The target is an HTH merR-type domain-containing protein from Rhizobiaceae, possibly a single domain of it: MSLTTAFIAELIRAANETDKLSPYEISRLLDRSIDTIRDMRRQTGIAGSHRSRDVVIDLQVASARARGLSAAEIRDVLLDAADIIRTLKIVLDGKE

The starting binder is an antibody Fv: VH: QITLKESGPTLVKPTQTLTLTCTFSGFELISLLRLISWIRQPPGKALEWLASIDVYDDKFYNPSLKSRLTVTKDTSKNQVVLTMTNMDPVDTATYYCARRDLSTFDYWGQGTLVTVSS VL: DIQMTQSPSSLSTSVGDRVTITCRASQDISNHLAWYQQKPGKAPKLLIYDANKLQSGVASRFSGSGSGTDFTFTISSLQPEDVATYFCQQRYTESPTFGQGTKLEIK

Folding the sequences together gives this model.
């Protein structure tokens, strides 16, 4: 299993087990998600959108405010990160 | 079955560097929230977390000891190595390797007593 | 660092008795607290996580409650095999810290 595939699965697990997460762990997951997205954007050549707010900014805000997020907000942001990374992985796998 | 086992010297002299190896089995270190951790317990005293390492080679250290600690891993051997410099008699403790999963330590090695004396 | 203070330091009681141990955090840690059992010469064993959730394979006589700064660990009916030191751990920050422990003995 690739590290990217394992990380997507971990984001989904964490979203389903939000009661087991500390604010510190939420921030670690989101920060790693941001790093992963930026790295995958460099590899694919896909830039962030000019016309809408870059999702990375939303992840950065959520990471900084993790102590104040509800369980539902934590779930939604983790699933959003997983979906973005999955989408970028499909593009990367297609470039072979 | 999940196991962790500490190995290394049981007696060191003051000022020497301690090197301990944790060999683990029964799980893969592929999750961000699963870390191999070092925790010590001086005789009759509280547990003290020392260091952790994750799959991405991110390293976390107890701030009060950070200048003396190095943690590394060898994924091919399922090993994590702790190095602690400038040992002193107050560092006499049982040293544990433990798996950290979601911020709790769910599996522990048996521990190894390290005595620091002349 | 978040300091964890346990009470009492030691406790001697009889088989079948209810045991209560408390843990206080130096700041609000929400429900991010774990309880461990440590028998002499052995590694700690996780009993309770998230203040009140029982770890898999742990007997139901063990329970936990509380949130914020004040937490309670309970053994509903003490058994001989429960002789051990019990301690709490905060998992709210990146630097986990542990209570000093409560030594439990049978009279």
């Amino acid at each position: 299993m690739s590290l990217t595939t394992a990380f997507i699965a971990e984001l989904i697990r964490a979203a389903n087990e939000t009661d087991k997460l500390s604010p510190y762990e939420i921030s670690r997951l989101l920060d790693r998600s941001i790093d992963t997205i930026r790295d995958m954007r460099r590899q694919t050549g896909i830039a962030g959108s000019h016309r809408s707010r870059d999702v990375v900014i939303d992840l950065q805000v959520a990471s900084a405010r993790a102590r104040g997020l509800s369980a539902a907000e934590i779930r939604d942001v983790l699933l959003d990160a997983a979906d973005i990374i999955r989408t970028l992985k499909i593009v990367l796998d297609g470039k072979e | 079955q999940i196991t962790l086992k500490e190995s290394g010297p049981t007696l060191v002299k003051p000022t020497q560097t301690l090197t301990l190896t944790c060999t683990f089995s029964g799980f893969e270190l592929i999750s961000l929230l699963r870390l191999i951790s070092w925790i010590r317990q001086p005789p009759g005293k509280a547990l003290e977390w020392l260091a952790s390492i994750d799959v991405y080679d991110d390293k976390f250290y107890n701030p009060s000891l950070k200048s003396r600690l190095t943690v590394t891993k060898d994924t091919s051997k399922n090993q994590v190595v702790l190095t602690m410099t400038n040992m002193d008699p107050v560092d006499t403790a049982t040293y544990y390797c433990a798996r950290r999963d979601l911020s709790t330590f769910d599996y522990w090695g048996q521990g190894t007593l390290v005595t620091v004396s002349s | 660092d978040i300091q964890m203070t346990q009470s009492p330091s030691s406790l001697s009681t009889s088989v079948g008795d209810r045991v209560t141990i408390t843990c206080r955090a130096s700041q609000d840690i929400s429900n991010h607290l774990a309880w461990y059992q440590q028998k002499p010469g052995k590694a700690p064993k996780l009993l309770i996580y998230d203040a009140n959730k029982l770890q898999s394979g742990v007997a139901s006589r063990f329970s936990g409650s509380g949130s914020g700064t004040d937490f309670t660990f309970t053994i509903s009916s003490l058994q001989p095999e429960d002789v051990a030191t019990y301690f709490c751990q905060q998992r709210y920050t990146e630097s986990p810290t542990f209570g000093q422990g409560t030594k439990l003995e049978i009279k």

The site is mostly helical. VH CDR1 lies against target E10, E25 and L29, VH CDR2 faces target R28 and R32, and VH CDR3 approaches target R13 and E25. VL covers the target's stretch from D19 to E25 and reaches its R67.

Antibody residues carry a VH or VL prefix and are numbered sequentially along each chain; unprefixed residues are the target's. Nothing here has been measured: structures and outcomes alike are computed predictions. Each mutant is built on, and compared with, the best design so far, the baseline.

## Mutant 1: VH D58P

VH D58, in CDR2, forms a salt bridge with R32. The VH D58P variant is predicted to bind worse, so the starting design remains the baseline. Proline only grazes R32, and although VH CDR1 picks up some packing, it loses backbone hydrogen bonds to E10 and R28. That suggests proline's constrained backbone disturbs how the loops sit, beyond simply removing a charge.

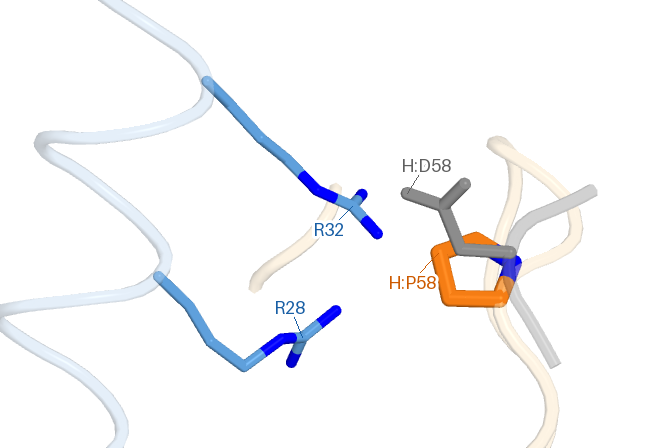
VH D58P with target R28 and R32, showing the old side chain in gray, the new in orange and the target residues in blue. Only one of the repeated predictions is pictured each time, with dashes for its possible hydrogen bonds; the discussion ignores those that don't recur across predictions.

## Mutant 2: VH L35W/F60I

Both positions lie near R28: VH L35 in CDR1 brushes it, and VH F60 in CDR2 packs against it. For VH L35W/F60I, the prediction is weaker binding, and neither substitution is kept. No reliable pose emerges. Tryptophan may crowd the site, or isoleucine may be a poor replacement for a flat ring against arginine, but the pair cannot separate these.

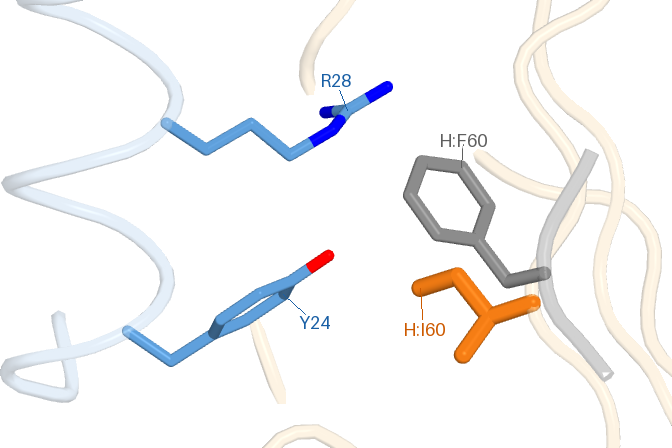
VH F60I with target Y24 and R28.

## Mutant 3: VL H32F

VL H32, in CDR1, rests against S22 in a short target loop. The predicted result of VL H32F is a large gain in binding, making this the new baseline. Phenylalanine keeps the S22 contact and adds L21, while VH I30 now meets A6. A less polar ring plausibly suits the leucine, though these modest changes hardly explain so large an effect.

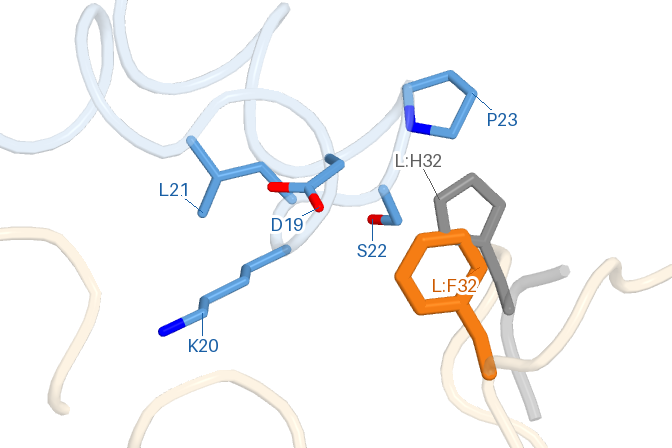
VL H32F with target residues D19 through P23.

## Mutant 4: VH Y56P

VH Y56, in CDR2, lies against R32. The VH Y56P variant is predicted to bind far worse and is dropped. The complex cannot be modelled with confidence, so the reason is conjecture. Proline removes a broad aromatic surface and restricts the backbone, and either could unsettle the loop facing the target's arginines.

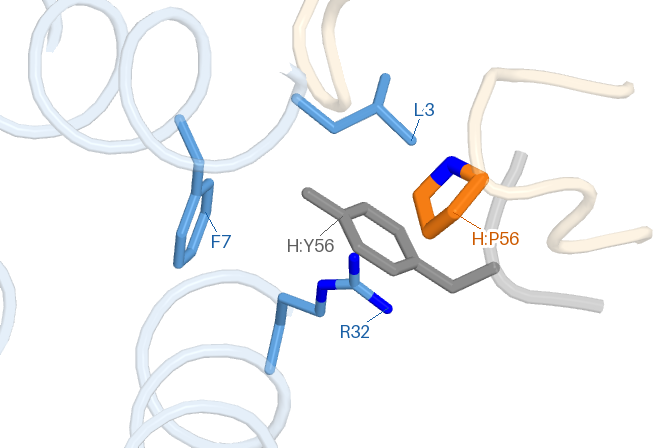
VH Y56P with target L3, F7 and R32.

## Mutant 5: VH D58G/VL E94L

VH D58 pairs with R32, while VL E94, in CDR3, leans on Y24. With glycine and leucine in their respective places, the computed call is much weaker binding, and the baseline stands. There is no dependable pose to inspect. Glycine might loosen VH CDR2, but this mutant alone cannot assign the loss to either substitution.

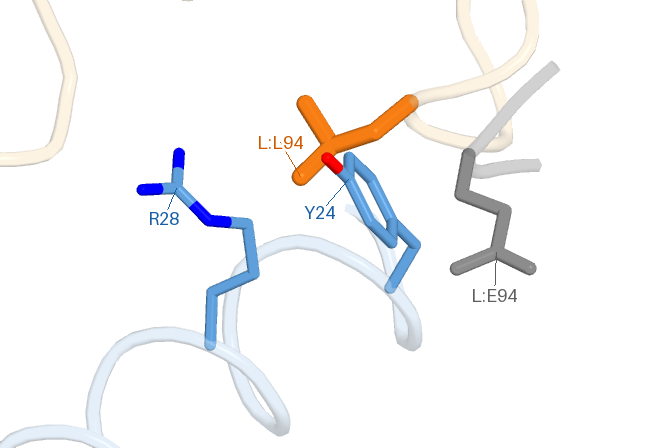
VL E94L, laid onto the earlier design's pose, with target Y24 and R28.

## Mutant 6: VH D58R

VH D58R reverses the charge on the residue that pairs with R32. The prediction is a large loss of binding, so the aspartate stays. Again the antibody has no confident placement. The likely trouble is electrostatic, since the new arginine would bring positive charge to a patch already holding R28 and R32.

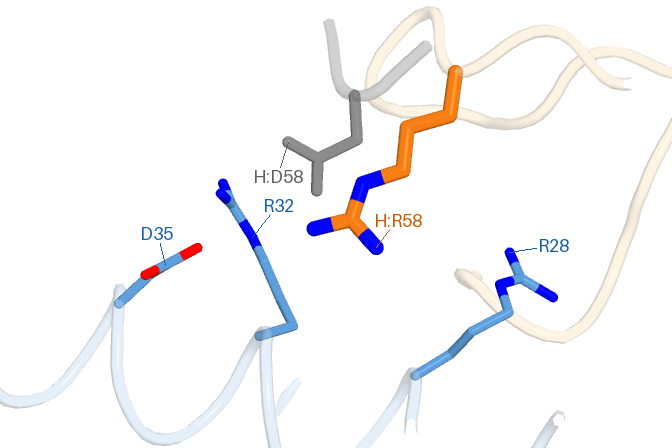
VH D58R with target R28, R32 and D35.

## Mutant 7: VH S31A/L32V

In CDR1, VH S31 hydrogen-bonds to E10. VH L32 nestles among F7, R28, L29 and R32, with backbone hydrogen bonds to E10 and R28. The VH S31A/L32V variant is predicted to bind about as well as the baseline and is not carried forward. Alanine scarcely reaches E10, and valine retains only the F7 contact and the backbone bond to R28. The contacts do not explain why this thinner interface is tolerated.

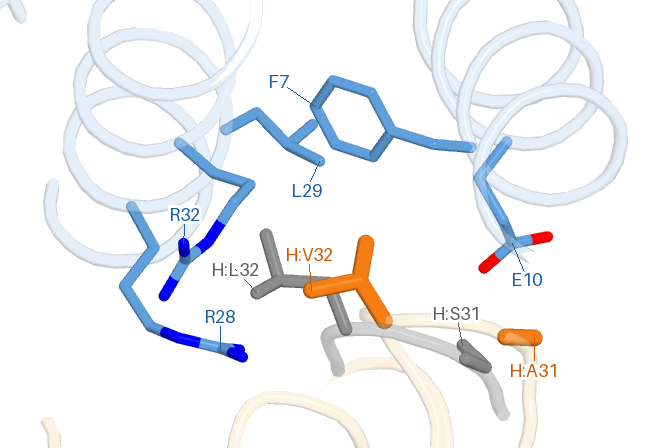
VH S31A/L32V with target F7, E10, R28, L29 and R32.

## Mutant 8: VH L33Y

VH L33, also in CDR1, touches E25 and hydrogen-bonds to E10 through its backbone. For VH L33Y, the modelled binding is worse, and leucine is retained. Tyrosine settles against E10, L21 and L29 but gives up both original interactions. The larger ring probably nudges the backbone away from its hydrogen bond, a cost the new packing does not repay.

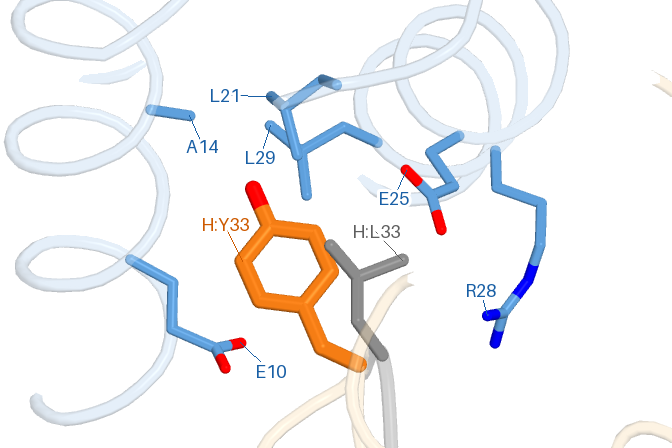
VH L33Y with target E10, A14, L21, E25, R28 and L29.

## Mutant 9: VL F32T

VL F32 covers L21 and S22. The predicted effect of VL F32T is a large loss of binding, leaving the baseline unchanged. Threonine makes no persistent contact with the target. Its short, branched side chain seems unable to span a gap that the ring fills.

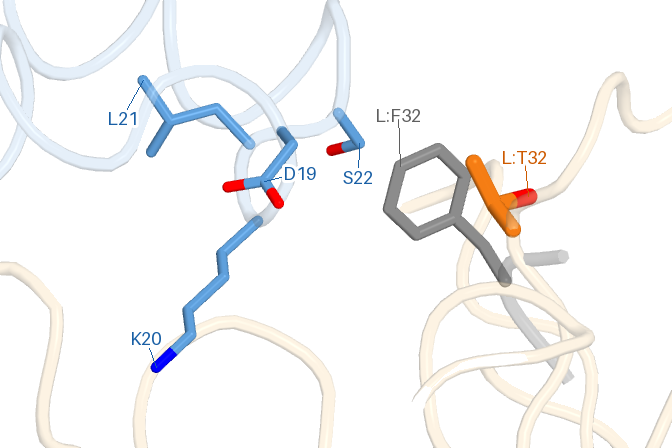
VL F32T with target D19, K20, L21 and S22.

## Mutant 10: VH L102R/S103G

In CDR3, VH L102 only skims L21 and E25, and VH S103 hydrogen-bonds to E25. The VH L102R/S103G variant is predicted to bind better and becomes the baseline. Arginine forms a salt bridge with E17, while glycine makes little contact with E25 in this model. The bridge may outweigh two close approaches of like charges, VH R102 to R13 and VL K53 to K20. Glycine could also help the loop adjust, so the credit belongs to the pair.

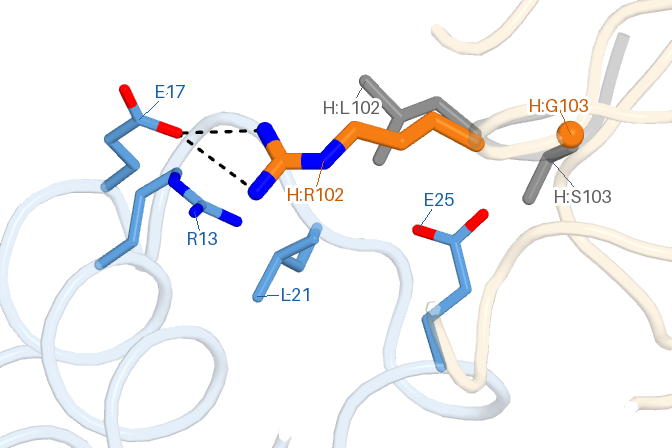
VH L102R/S103G with target R13, E17, L21 and E25.

## Mutant 11: VL F32N/E94Y

VL F32 now spans K20, L21 and S22, and VL E94 still sits against Y24. For VL F32N/E94Y, the computed call is far weaker binding, and both substitutions are discarded. Tyrosine maintains the Y24 contact, whereas asparagine just brushes S22. Losing the ring at VL 32 is the likelier cause, as with threonine, although the tyrosine may contribute.

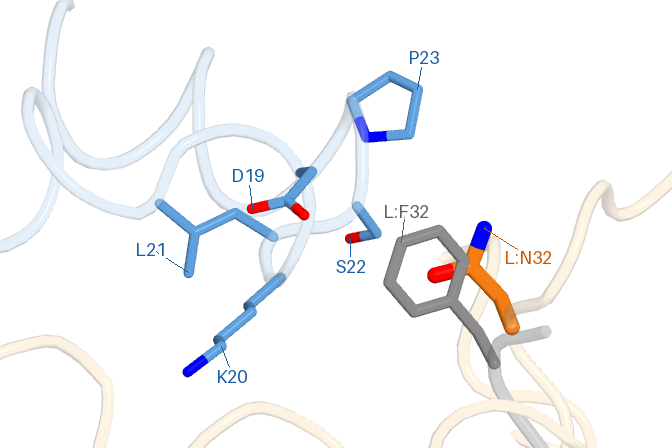
VL F32N with target residues D19 through P23.

## Mutant 12: VL F32H

VL F32H restores the starting histidine where phenylalanine contacts K20, L21 and S22. The prediction is essentially no change in binding, and phenylalanine stays. Histidine now reaches L21 as well as S22, which it does not in the starting design. The altered VH CDR3 may let either ring sit well, so phenylalanine's earlier advantage appears to depend on its surroundings.

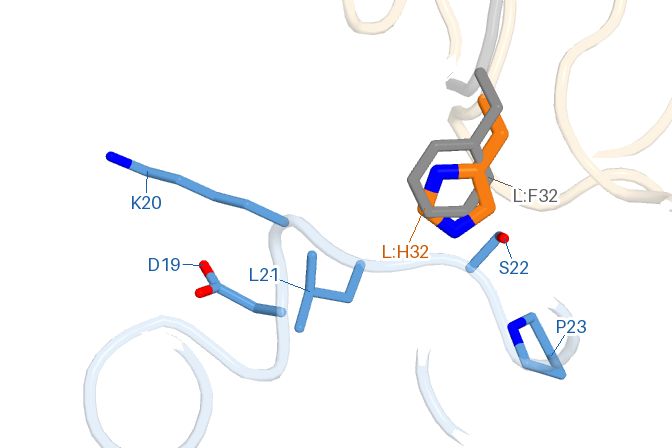
VL F32H with target residues D19 through P23.

## Mutant 13: VL E94L

Here VL E94, the partner of Y24, changes to leucine on its own. The variant is expected to bind about equally well and is not adopted. Leucine touches both Y24 and R28, suggesting that this position supplies packing and has little need of a charge. That points toward VH D58G as the problem in mutant 5, though the baseline differs.

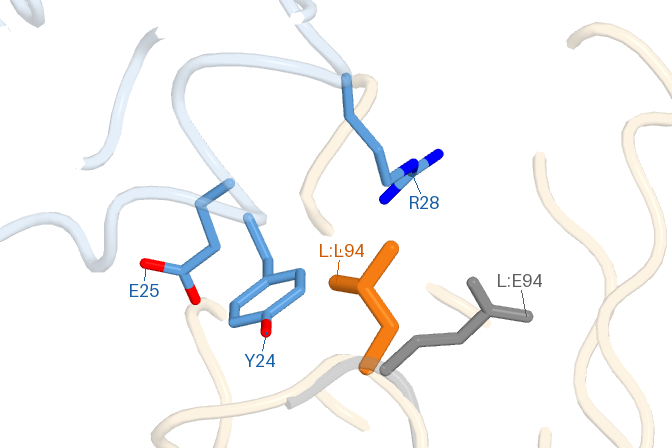
VL E94L with target Y24, E25 and R28.

## Mutant 14: VH D58T

VH D58T puts a small neutral residue in place of the acid that pairs with R32. The computed call is no real difference in binding, so the baseline holds. Threonine has no lasting target contact, which makes the salt bridge look dispensable, at least in this background. The earlier losses here more likely reflect backbone effects from proline and perhaps glycine, and repulsion from arginine.

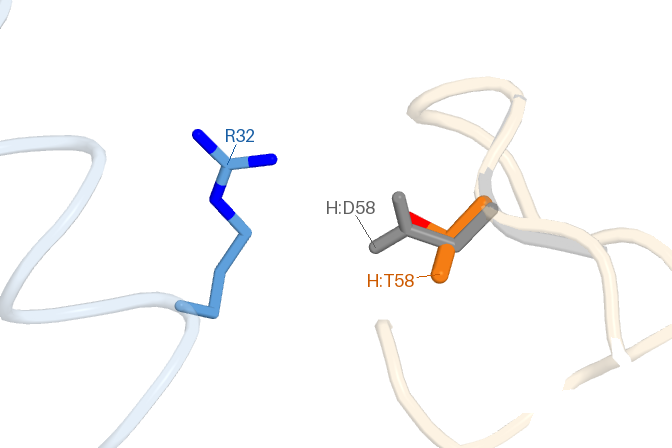
VH D58T with target R32.

## Mutant 15: VH S31L

VH S31 makes a hydrogen bond to E10. The predicted result of VH S31L is a gain in binding, and it joins the baseline. Leucine lies against E10, and further packing appears between VH L33 and L29 and between VH R102 and R13. Glutamate has a nonpolar stem, and covering it may be worth more than the serine's hydrogen bond, whose loss mutant 7 also tolerates.

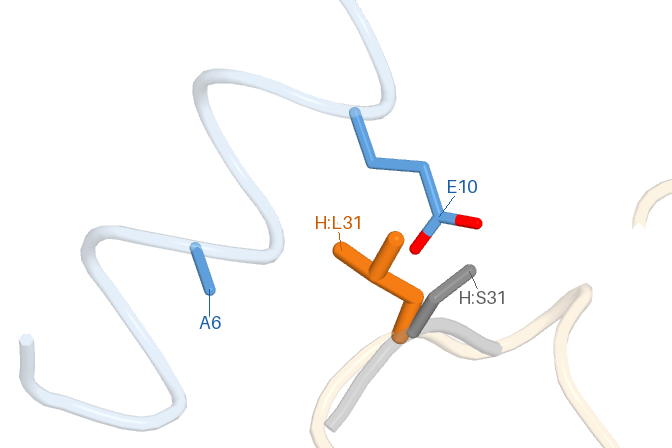
VH S31L with target A6 and E10.

## Mutant 16: VH L32S

VH L32 fills the space among F7, R28, L29 and R32, its backbone bonded to E10 and R28. The VH L32S variant is predicted to bind worse and is set aside. Serine keeps F7 and both backbone bonds and adds a hydrogen bond to R28, but sheds the remaining packing. Elsewhere, VL R91 gains a backbone bond to S22, VH I30 leaves L3, and VH G103 loses a backbone bond to E25 present in the baseline. Since valine is tolerated in mutant 7 with similarly sparse packing, nonpolar character may matter more than size.

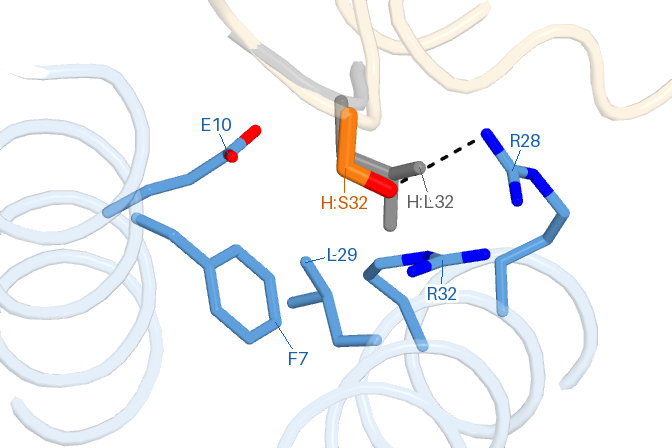
VH L32S with target F7, E10, R28, L29 and R32.

## The final design and what the target wants

The best design overall is mutant 15, which carries VH S31L/L102R/S103G and VL H32F. It has a confidently modelled interface and is predicted to bind far better than the start.

Its sequence is: VH: QITLKESGPTLVKPTQTLTLTCTFSGFELILLLRLISWIRQPPGKALEWLASIDVYDDKFYNPSLKSRLTVTKDTSKNQVVLTMTNMDPVDTATYYCARRDRGTFDYWGQGTLVTVSS VL: DIQMTQSPSSLSTSVGDRVTITCRASQDISNFLAWYQQKPGKAPKLLIYDANKLQSGVASRFSGSGSGTDFTFTISSLQPEDVATYFCQQRYTESPTFGQGTKLEIK

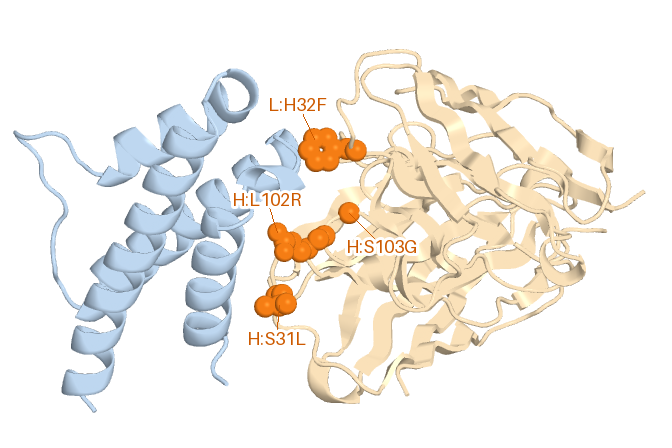
The final complex, with the target in pale blue, the binder in pale orange and side chains that differ from the start as orange spheres.

The predictions favor aliphatic side chains along VH 30 to 33, with leucines at VH 31 to 33 and backbone hydrogen bonds to E10 and R28. Beside them, VH Y56 and VH F60 lay rings against R32 and R28. In VH CDR3, the favored pair is arginine at VH 102, reaching E17, with glycine at VH 103. The target loop at L21 and S22 prefers a ring at VL 32, either phenylalanine or, with that CDR3 pair present, histidine. VH D54 with R28, VL R91 with E25 and VL Y92 with P23 and R67 also feature in the modelled interface, though no mutant tests them.

Threonine at VH 58 and leucine at VL 94 are each tolerated, so neither acid looks essential. What the predictions disfavor is proline at VH 56 or 58, positive charge at VH 58, a small polar residue at VH 32, a bulky ring at VH 33 and a short polar side chain at VL 32.